# Mutations in a minibinder against a RelE/StbE family toxin

The target was a type II toxin-antitoxin system mRNA interferase toxin of the RelE/StbE family, from Bacteria candidate phyla.

Target sequence: MQVSFSPQFIRLFRKLPSALQEEALEKIEVFKDASNHQQLKVHKLKGELKNCYSFSVNYQYRILFLYFDKRKTEAVLLTVGDHDVYRGQ

Starting binder sequence: MKTLIEVSLDIFEMIMKGELTIEEAKELAKKIAIERGDAPKYYESEEDMDERFSKIFTAMYRLANQ

Backbone model:
């Protein structure tokens, strides 16, 4: 599958420590293969963000995304951050 | 040439600048998708396309304004 980055994602990514940037890039490459989505703990969010999904970068950090299409061939990365990334922007 | 996703992200930035409402952005993105012939690649119907753009722009707006 293909992945695109929103401008907000890029701005947040640039603020991460470089070790975390490297880890996020690794997980983004893993994410491009849908067979890896279970290991990345891909899941749909609830509440205000119920149309969004997340996957794990590590035990503390997650990336939020949307599928651009119903067939899930393309995804747009929206934010990266701590477990409260969808609350404290 | 920008992809439909890249165009959609440019349109979202217009929402953030106050140049478009979410509804205007949705209608513009749908119009572009139809005019470019991209709609059949991504969507099963106009209703599917409307739902997808509505979800995308609403979610991005909520995340940007948390």
């Amino acid at each position: 599958m293909q992945v695109s980055f929103s401008p907000q994602f890029i701005r947040l990514f640039r603020k991460l420590p470089s070790a975390l940037q490297e880890e996020a890039l690794e997980k983004i490459e893993v994410f491009k293969d849908a067979s890896n989505h279970q290991q990345l703990k891909v899941h749909k969010l609830k509440g205000e963000l119920k149309n969004c999904y997340s996957f794990s970068v590590n035990y503390q950090y997650r990336i939020l995304f949307l599928y651009f299409d119903k067939r899930k061939t393309e995804a747009v990365l929206l934010t990266v951050g701590d477990h409260d990334v969808y609350r404290g922007q | 040439m920008k992809t439909l996703i890249e165009v959609s992200l440019d349109i979202f930035e217009m929402i953030m600048k106050g140049e478009l409402t979410i509804e205007e952005a949705k209608e513009l993105a749908k119009k572009i998708a139809i005019e470019r012939g991209d709609a059949p690649k991504y969507y099963e119907s106009e209703e599917d396309m409307d739902e997808r753009f509505s979800k995308i722009f609403t979610a991005m707006y909520r995340l940007a304004n948390q």

All the complexes were computed, and the binding outcomes drawn from them are predictions rather than measurements.

## Pro40 to Trp

When Pro40 to Trp was modeled, the stability of the complex was essentially unaffected. This proline, in the binder's third helix, only grazed target Arg71, and the much larger indole did no more. Binder Glu44 lost its salt bridge to target Lys70 at no evident net cost. The starting sequence remained the working design.

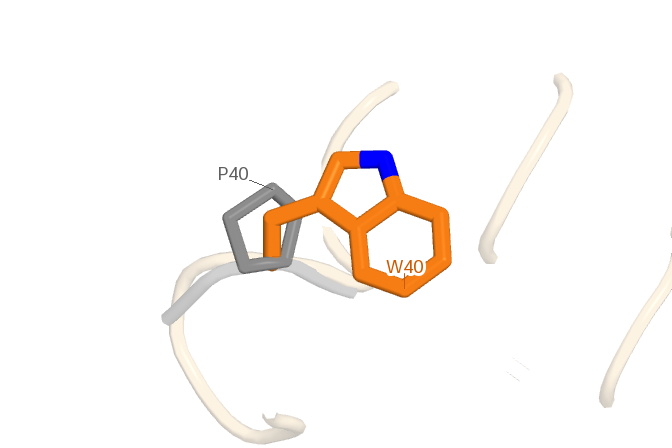
Pro40 to Trp, with the old side chain gray and the new one orange; target residues, blue in other close-ups, are too distant to be drawn. The close-ups each come from a single predicted structure, whose polar contacts are dashed; only those that persist from model to model count as bonds in the text.

## Leu63 to His

The Leu63 to His variant was predicted to bind worse than the working design and was dropped. From the fourth helix, the leucine had rested against target Leu49, Leu78 and Thr79. The variant could not be placed reliably, so its contacts were unknown, but a polar imidazole probably suited this largely hydrophobic patch poorly.

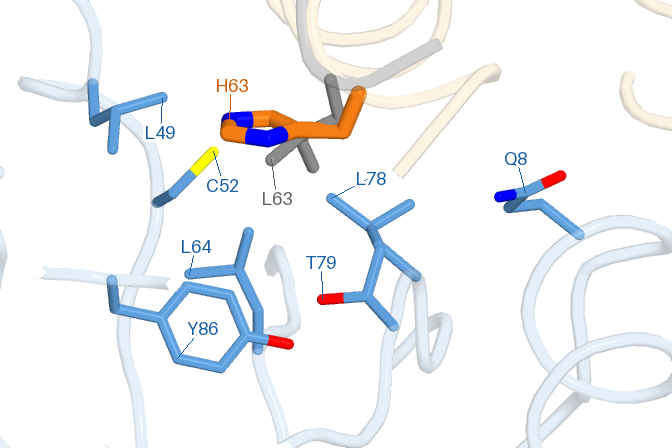
Leu63 to His, with target residues including Leu49, Leu78 and Thr79.

## Leu9 to Val

Leu9 to Val rendered the binder less potent in the prediction, so leucine stayed. Leu9, in the first helix, had leaned on target Ser6, whereas the valine variant gave no trustworthy pose. A shorter, β-branched side chain may have reached the target less well, and valine is also less comfortable in a helix.

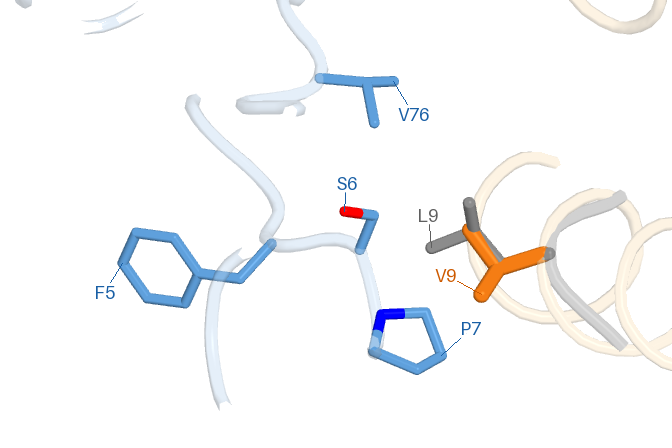
Leu9 to Val, with target Phe5, Ser6, Pro7 and Val76.

## Ile56 to Phe

With Ile56 to Phe, the modeled complex was greatly stabilized. Both side chains reached from the fourth helix to target Leu66 and Phe68, so the gain presumably came from the larger ring covering the same hydrophobic surface more fully. Binder Glu13 lost its contact with target Pro7. Phe56 entered the working design.

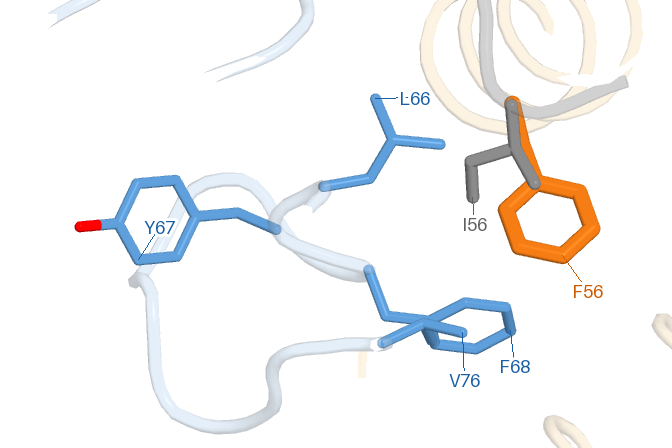
Ile56 to Phe, with target Leu66, Tyr67, Phe68 and Val76.

## Arg52 to Trp

Set against the updated working design, the Arg52 to Trp variant was judged far worse in predicted binding. The fourth-helix arginine had hydrogen-bonded to the backbone of target Tyr67 and lain against target Lys70. Tryptophan bonded to the backbone of both Tyr67 and Phe68 on the target and packed against Phe68, but left Lys70. These contacts did not explain so large a penalty, though the lost charge or flexibility may have mattered. Arginine was retained.

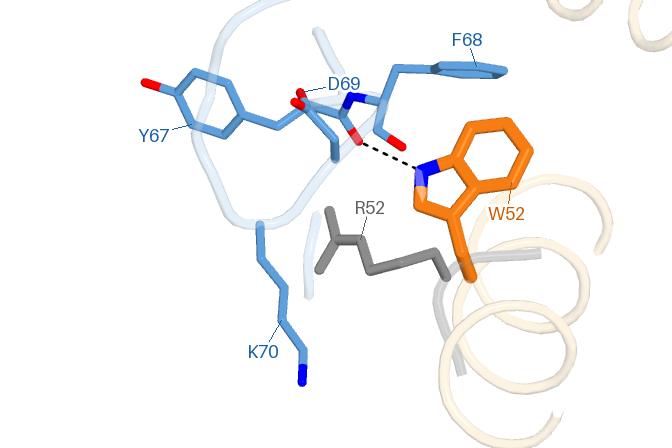
Arg52 to Trp, with target Tyr67, Phe68, Asp69 and Lys70.

## Leu4 to Thr

Leu4 to Thr lowered the binder's predicted affinity and was not kept. Either residue touched target Phe68 from the first helix, but the smaller, more polar threonine probably made a poorer partner for the ring. New contacts elsewhere, from binder Glu44 to target Lys70 and from the backbone of binder Leu63 to target Gln8, did not compensate.

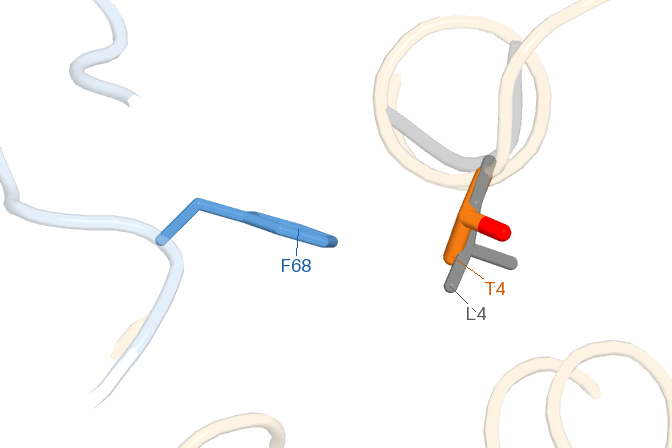
Leu4 to Thr, with target Phe68.

## Leu9 to Phe

When Leu9 to Phe was modeled, the complex became more stable. Where leucine had met only target Ser6, the ring spread across target Phe5, Ser6, Pro7 and Val76. Binder Ile5 also picked up target Ser4, while binder Ala59 and Met60 eased away from target Leu66 and Leu78, respectively. Together with the valine result, this suggested that position 9 rewarded hydrophobic reach. Phe9 was carried forward.

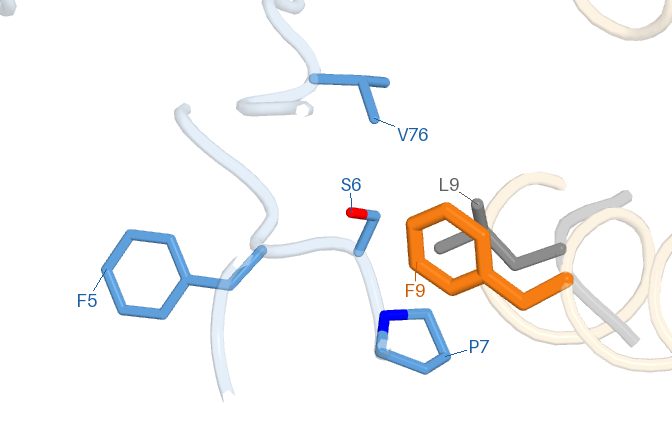
Leu9 to Phe, with target Phe5, Ser6, Pro7 and Val76.

## Met60 to Phe

The Met60 to Phe variant was predicted to bind far worse than the working design. By now this fourth-helix methionine only brushed target Ser6 and Leu78, and phenylalanine pressed on both, as well as on target Val76. Since binder Phe9 already lay against Ser6 and Val76, a second ring may have crowded that surface. Met60 stayed.

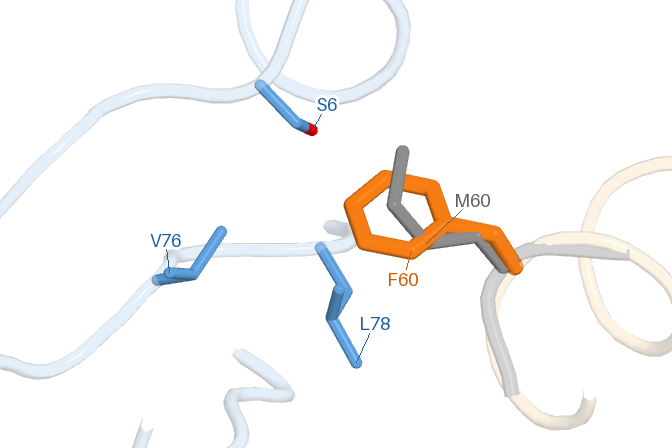
Met60 to Phe, with target Ser6, Val76 and Leu78.

## Glu44 to Asp

Glu44 to Asp left the binder's computed potency about where it was. This loop residue traded a salt bridge with target Lys70 for one with target Arg71. The two adjacent basic residues apparently offered a partner to an acid of either length. The working design kept glutamate.

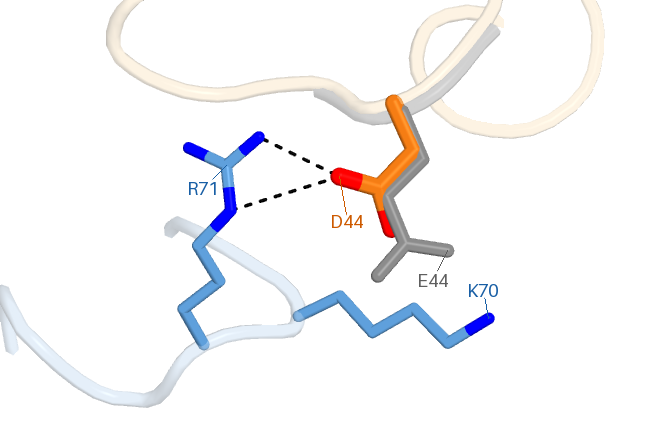
Glu44 to Asp, with target Lys70 and Arg71.

## Ala59 to Arg

Modeling Ala59 to Arg strongly destabilized the complex, and the mutation was discarded. The fourth-helix alanine had made only glancing contact with target Cys52 and Leu66. Arginine lay against Cys52 and hydrogen-bonded to the backbone of target Lys50, but that bond probably could not repay the cost of fitting a long, charged group into partly hydrophobic surroundings.

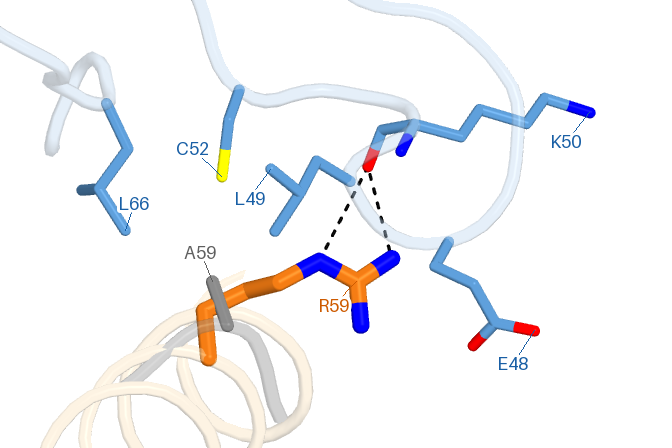
Ala59 to Arg, with target residues including Lys50, Cys52 and Leu66.

## Tyr43 to Phe

Compared with the working design, the Tyr43 to Phe variant had better predicted binding. The loop tyrosine had scarcely reached target Phe68, whereas phenylalanine settled against it, perhaps because there was no longer a hydroxyl to accommodate. Binder Arg52 gained a hydrogen bond to the backbone of that same target residue, and binder Asp48 lost contact with target Lys70. Phe43 was adopted.

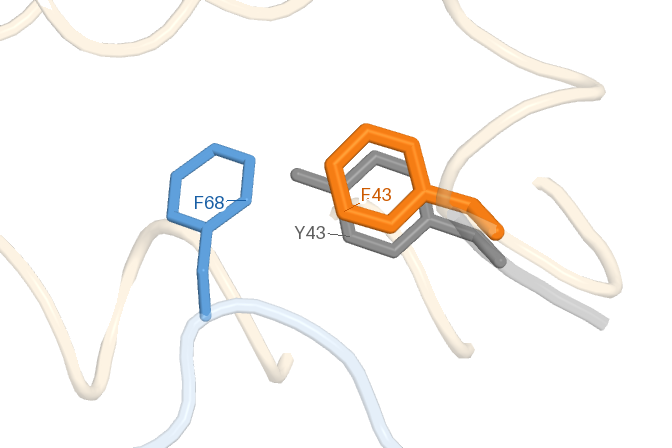
Tyr43 to Phe, with target Phe68.

## Ala59 to Met

Ala59 to Met made the binder neither more nor less potent in the model, so alanine remained. Methionine replaced its marginal contacts with packing against target Leu49, Asn51, Cys52 and Leu66, to no clear benefit. That a long neutral chain was tolerated suggested that arginine's trouble had been its charge or bulky tip more than length alone.

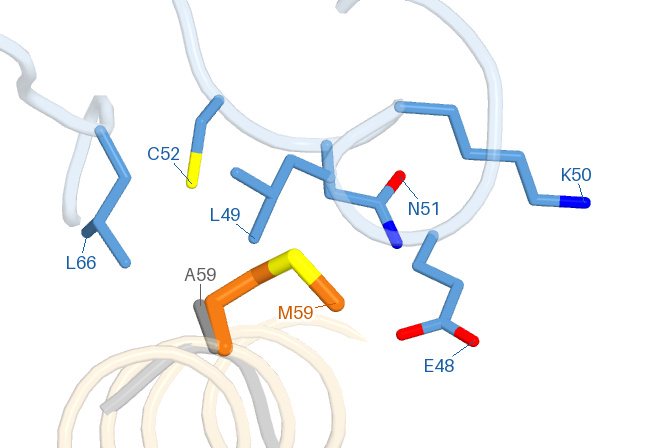
Ala59 to Met, with target residues including Leu49, Asn51, Cys52 and Leu66.

## Lys55 to Ser

With Lys55 to Ser, the modeled complex was about as stable as before. Serine preserved this fourth-helix position's contact with target Asn51 and added a hydrogen bond to it. Binder Glu44, Asp48 and Arg52 all gained packing against target Lys70, but Arg52 lost its bond to the backbone of target Phe68. The changes may have offset one another, and lysine was kept.

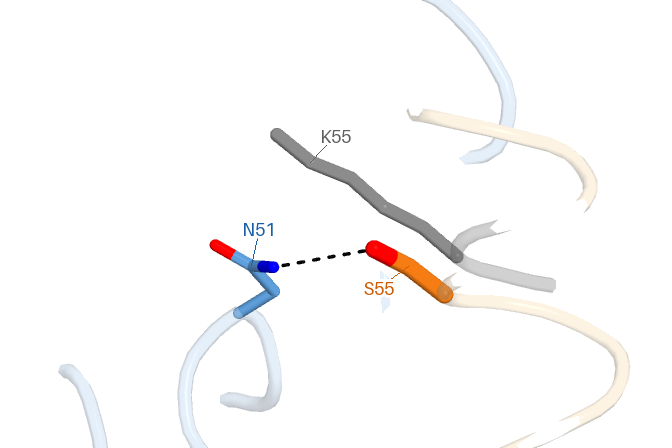
Lys55 to Ser, with target Asn51.

## Phe43 to Ile

The Phe43 to Ile variant fell far below the working design in predicted binding and was set aside. Isoleucine met target Arg71 instead of target Phe68, and the neighboring contacts rearranged. Binder Glu44 lost its salt bridge to target Lys70, and binder Arg52 its bond to the backbone of target Tyr67. New salt bridges from binder Lys41 and Asp48 to target Glu74 and Lys70, respectively, did not make up the difference.

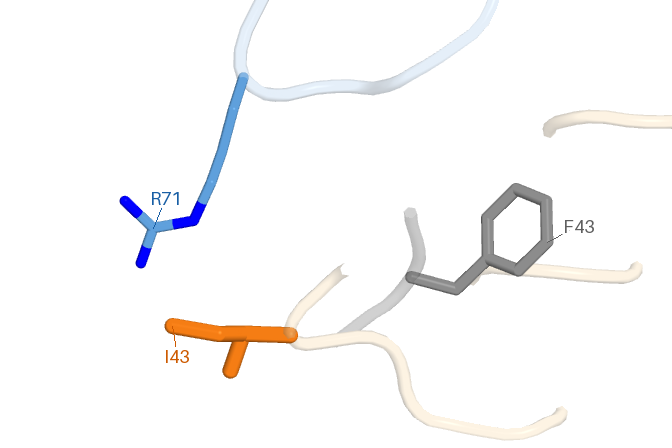
Phe43 to Ile, with the old binder laid onto the new pose and target Arg71 drawn.

## Phe43 to Val

Phe43 to Val rendered the binder much less potent in the prediction. Valine found no consistent partner, and binder Tyr42 also left target Phe68, gaining contact with target Arg71. Binder Glu44 and Arg52 lost the same polar contacts as with isoleucine. The ring at position 43 seemed to hold this region in register, and it was retained.

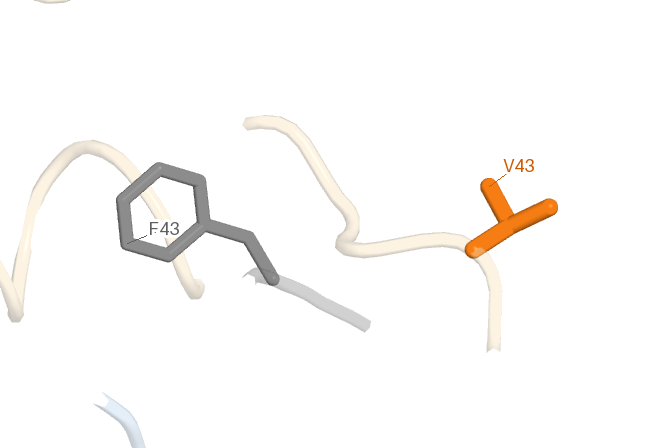
Phe43 to Val, with the old binder laid onto the new pose and no target residue near enough to be drawn.

## Phe43 to Met

When Phe43 to Met was modeled, the complex was destabilized, though less severely than with the β-branched residues. Methionine still lay against target Phe68, but binder Arg52 lost its bond to that residue's backbone, while the backbone of binder Leu63 gained one to target Gln8. A flexible hydrophobic chain was apparently only a partial substitute for the ring, so Phe43 stayed.

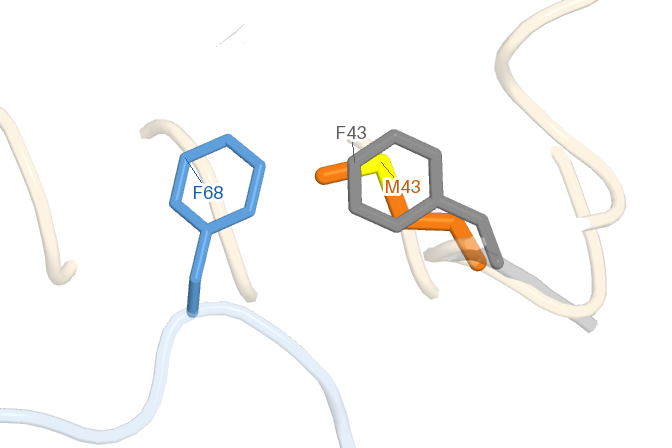
Phe43 to Met, with target Phe68.

## Ala64 to Ser

The Ala64 to Ser variant was judged roughly equivalent to the working design in predicted binding. Near the end of the fourth helix, both residues merely skimmed target Gln8, leaving the added hydroxyl little to do. The mutation was not taken up.

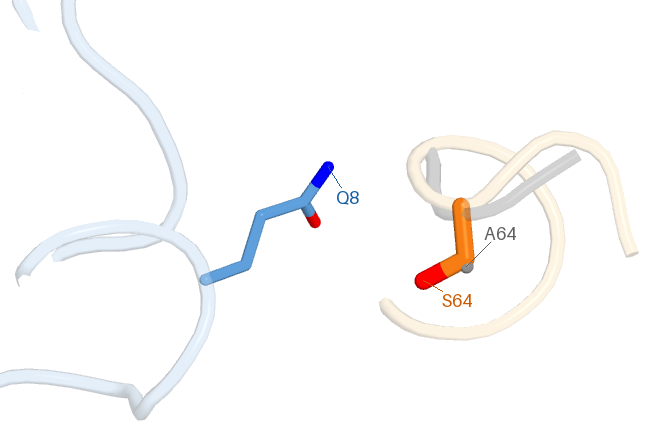
Ala64 to Ser, with target Gln8.

## Leu9 to Phe, Tyr43 to Phe and Ile56 to Phe together

The best design overall carried these three mutations. Its interface was modeled with confidence, and it was predicted to bind far better than the starting sequence.

Final binder sequence: MKTLIEVSFDIFEMIMKGELTIEEAKELAKKIAIERGDAPKYFESEEDMDERFSKFFTAMYRLANQ

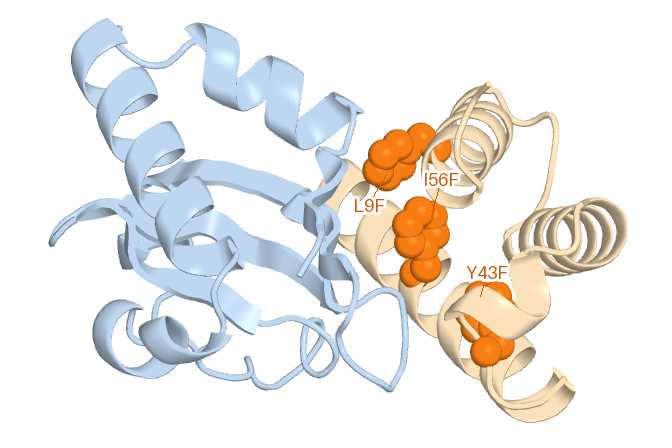
The whole final complex, with the target pale blue, the binder pale orange, and the changed side chains Phe9, Phe43 and Phe56 as orange spheres.

## What the target wanted from a binder

The predictions favored a hydrophobic enclosure around target Phe68, built from binder Leu4, Ile5, Tyr42, Phe43, Phe53 and Phe56. Phenylalanine at position 56, which also covered target Leu66 and Val76 in the final complex, gave the largest gain. Position 43 did best with an aromatic ring lacking a hydroxyl. Beyond this cluster, the models preferred phenylalanine at position 9, spanning target Phe5 to Pro7 and Val76, and leucine at position 63, against target Leu49, Leu78 and Thr79.

Among polar contacts, the predictions favored keeping binder Arg52, bonded to the target backbone at Tyr67 and Phe68. Either acid served at binder position 44, and the mutations tried at 40, 55 and 64 made little difference, as did methionine at 59.

The choices to avoid in the binder, by these predictions, were the more polar threonine at 4 and histidine at 63, valine at 9, nonaromatic and especially β-branched residues at 43, and arginine at 59. Larger rings helped only in particular places: tryptophan at 52 and phenylalanine at 60 both made new contacts, yet sharply weakened predicted binding.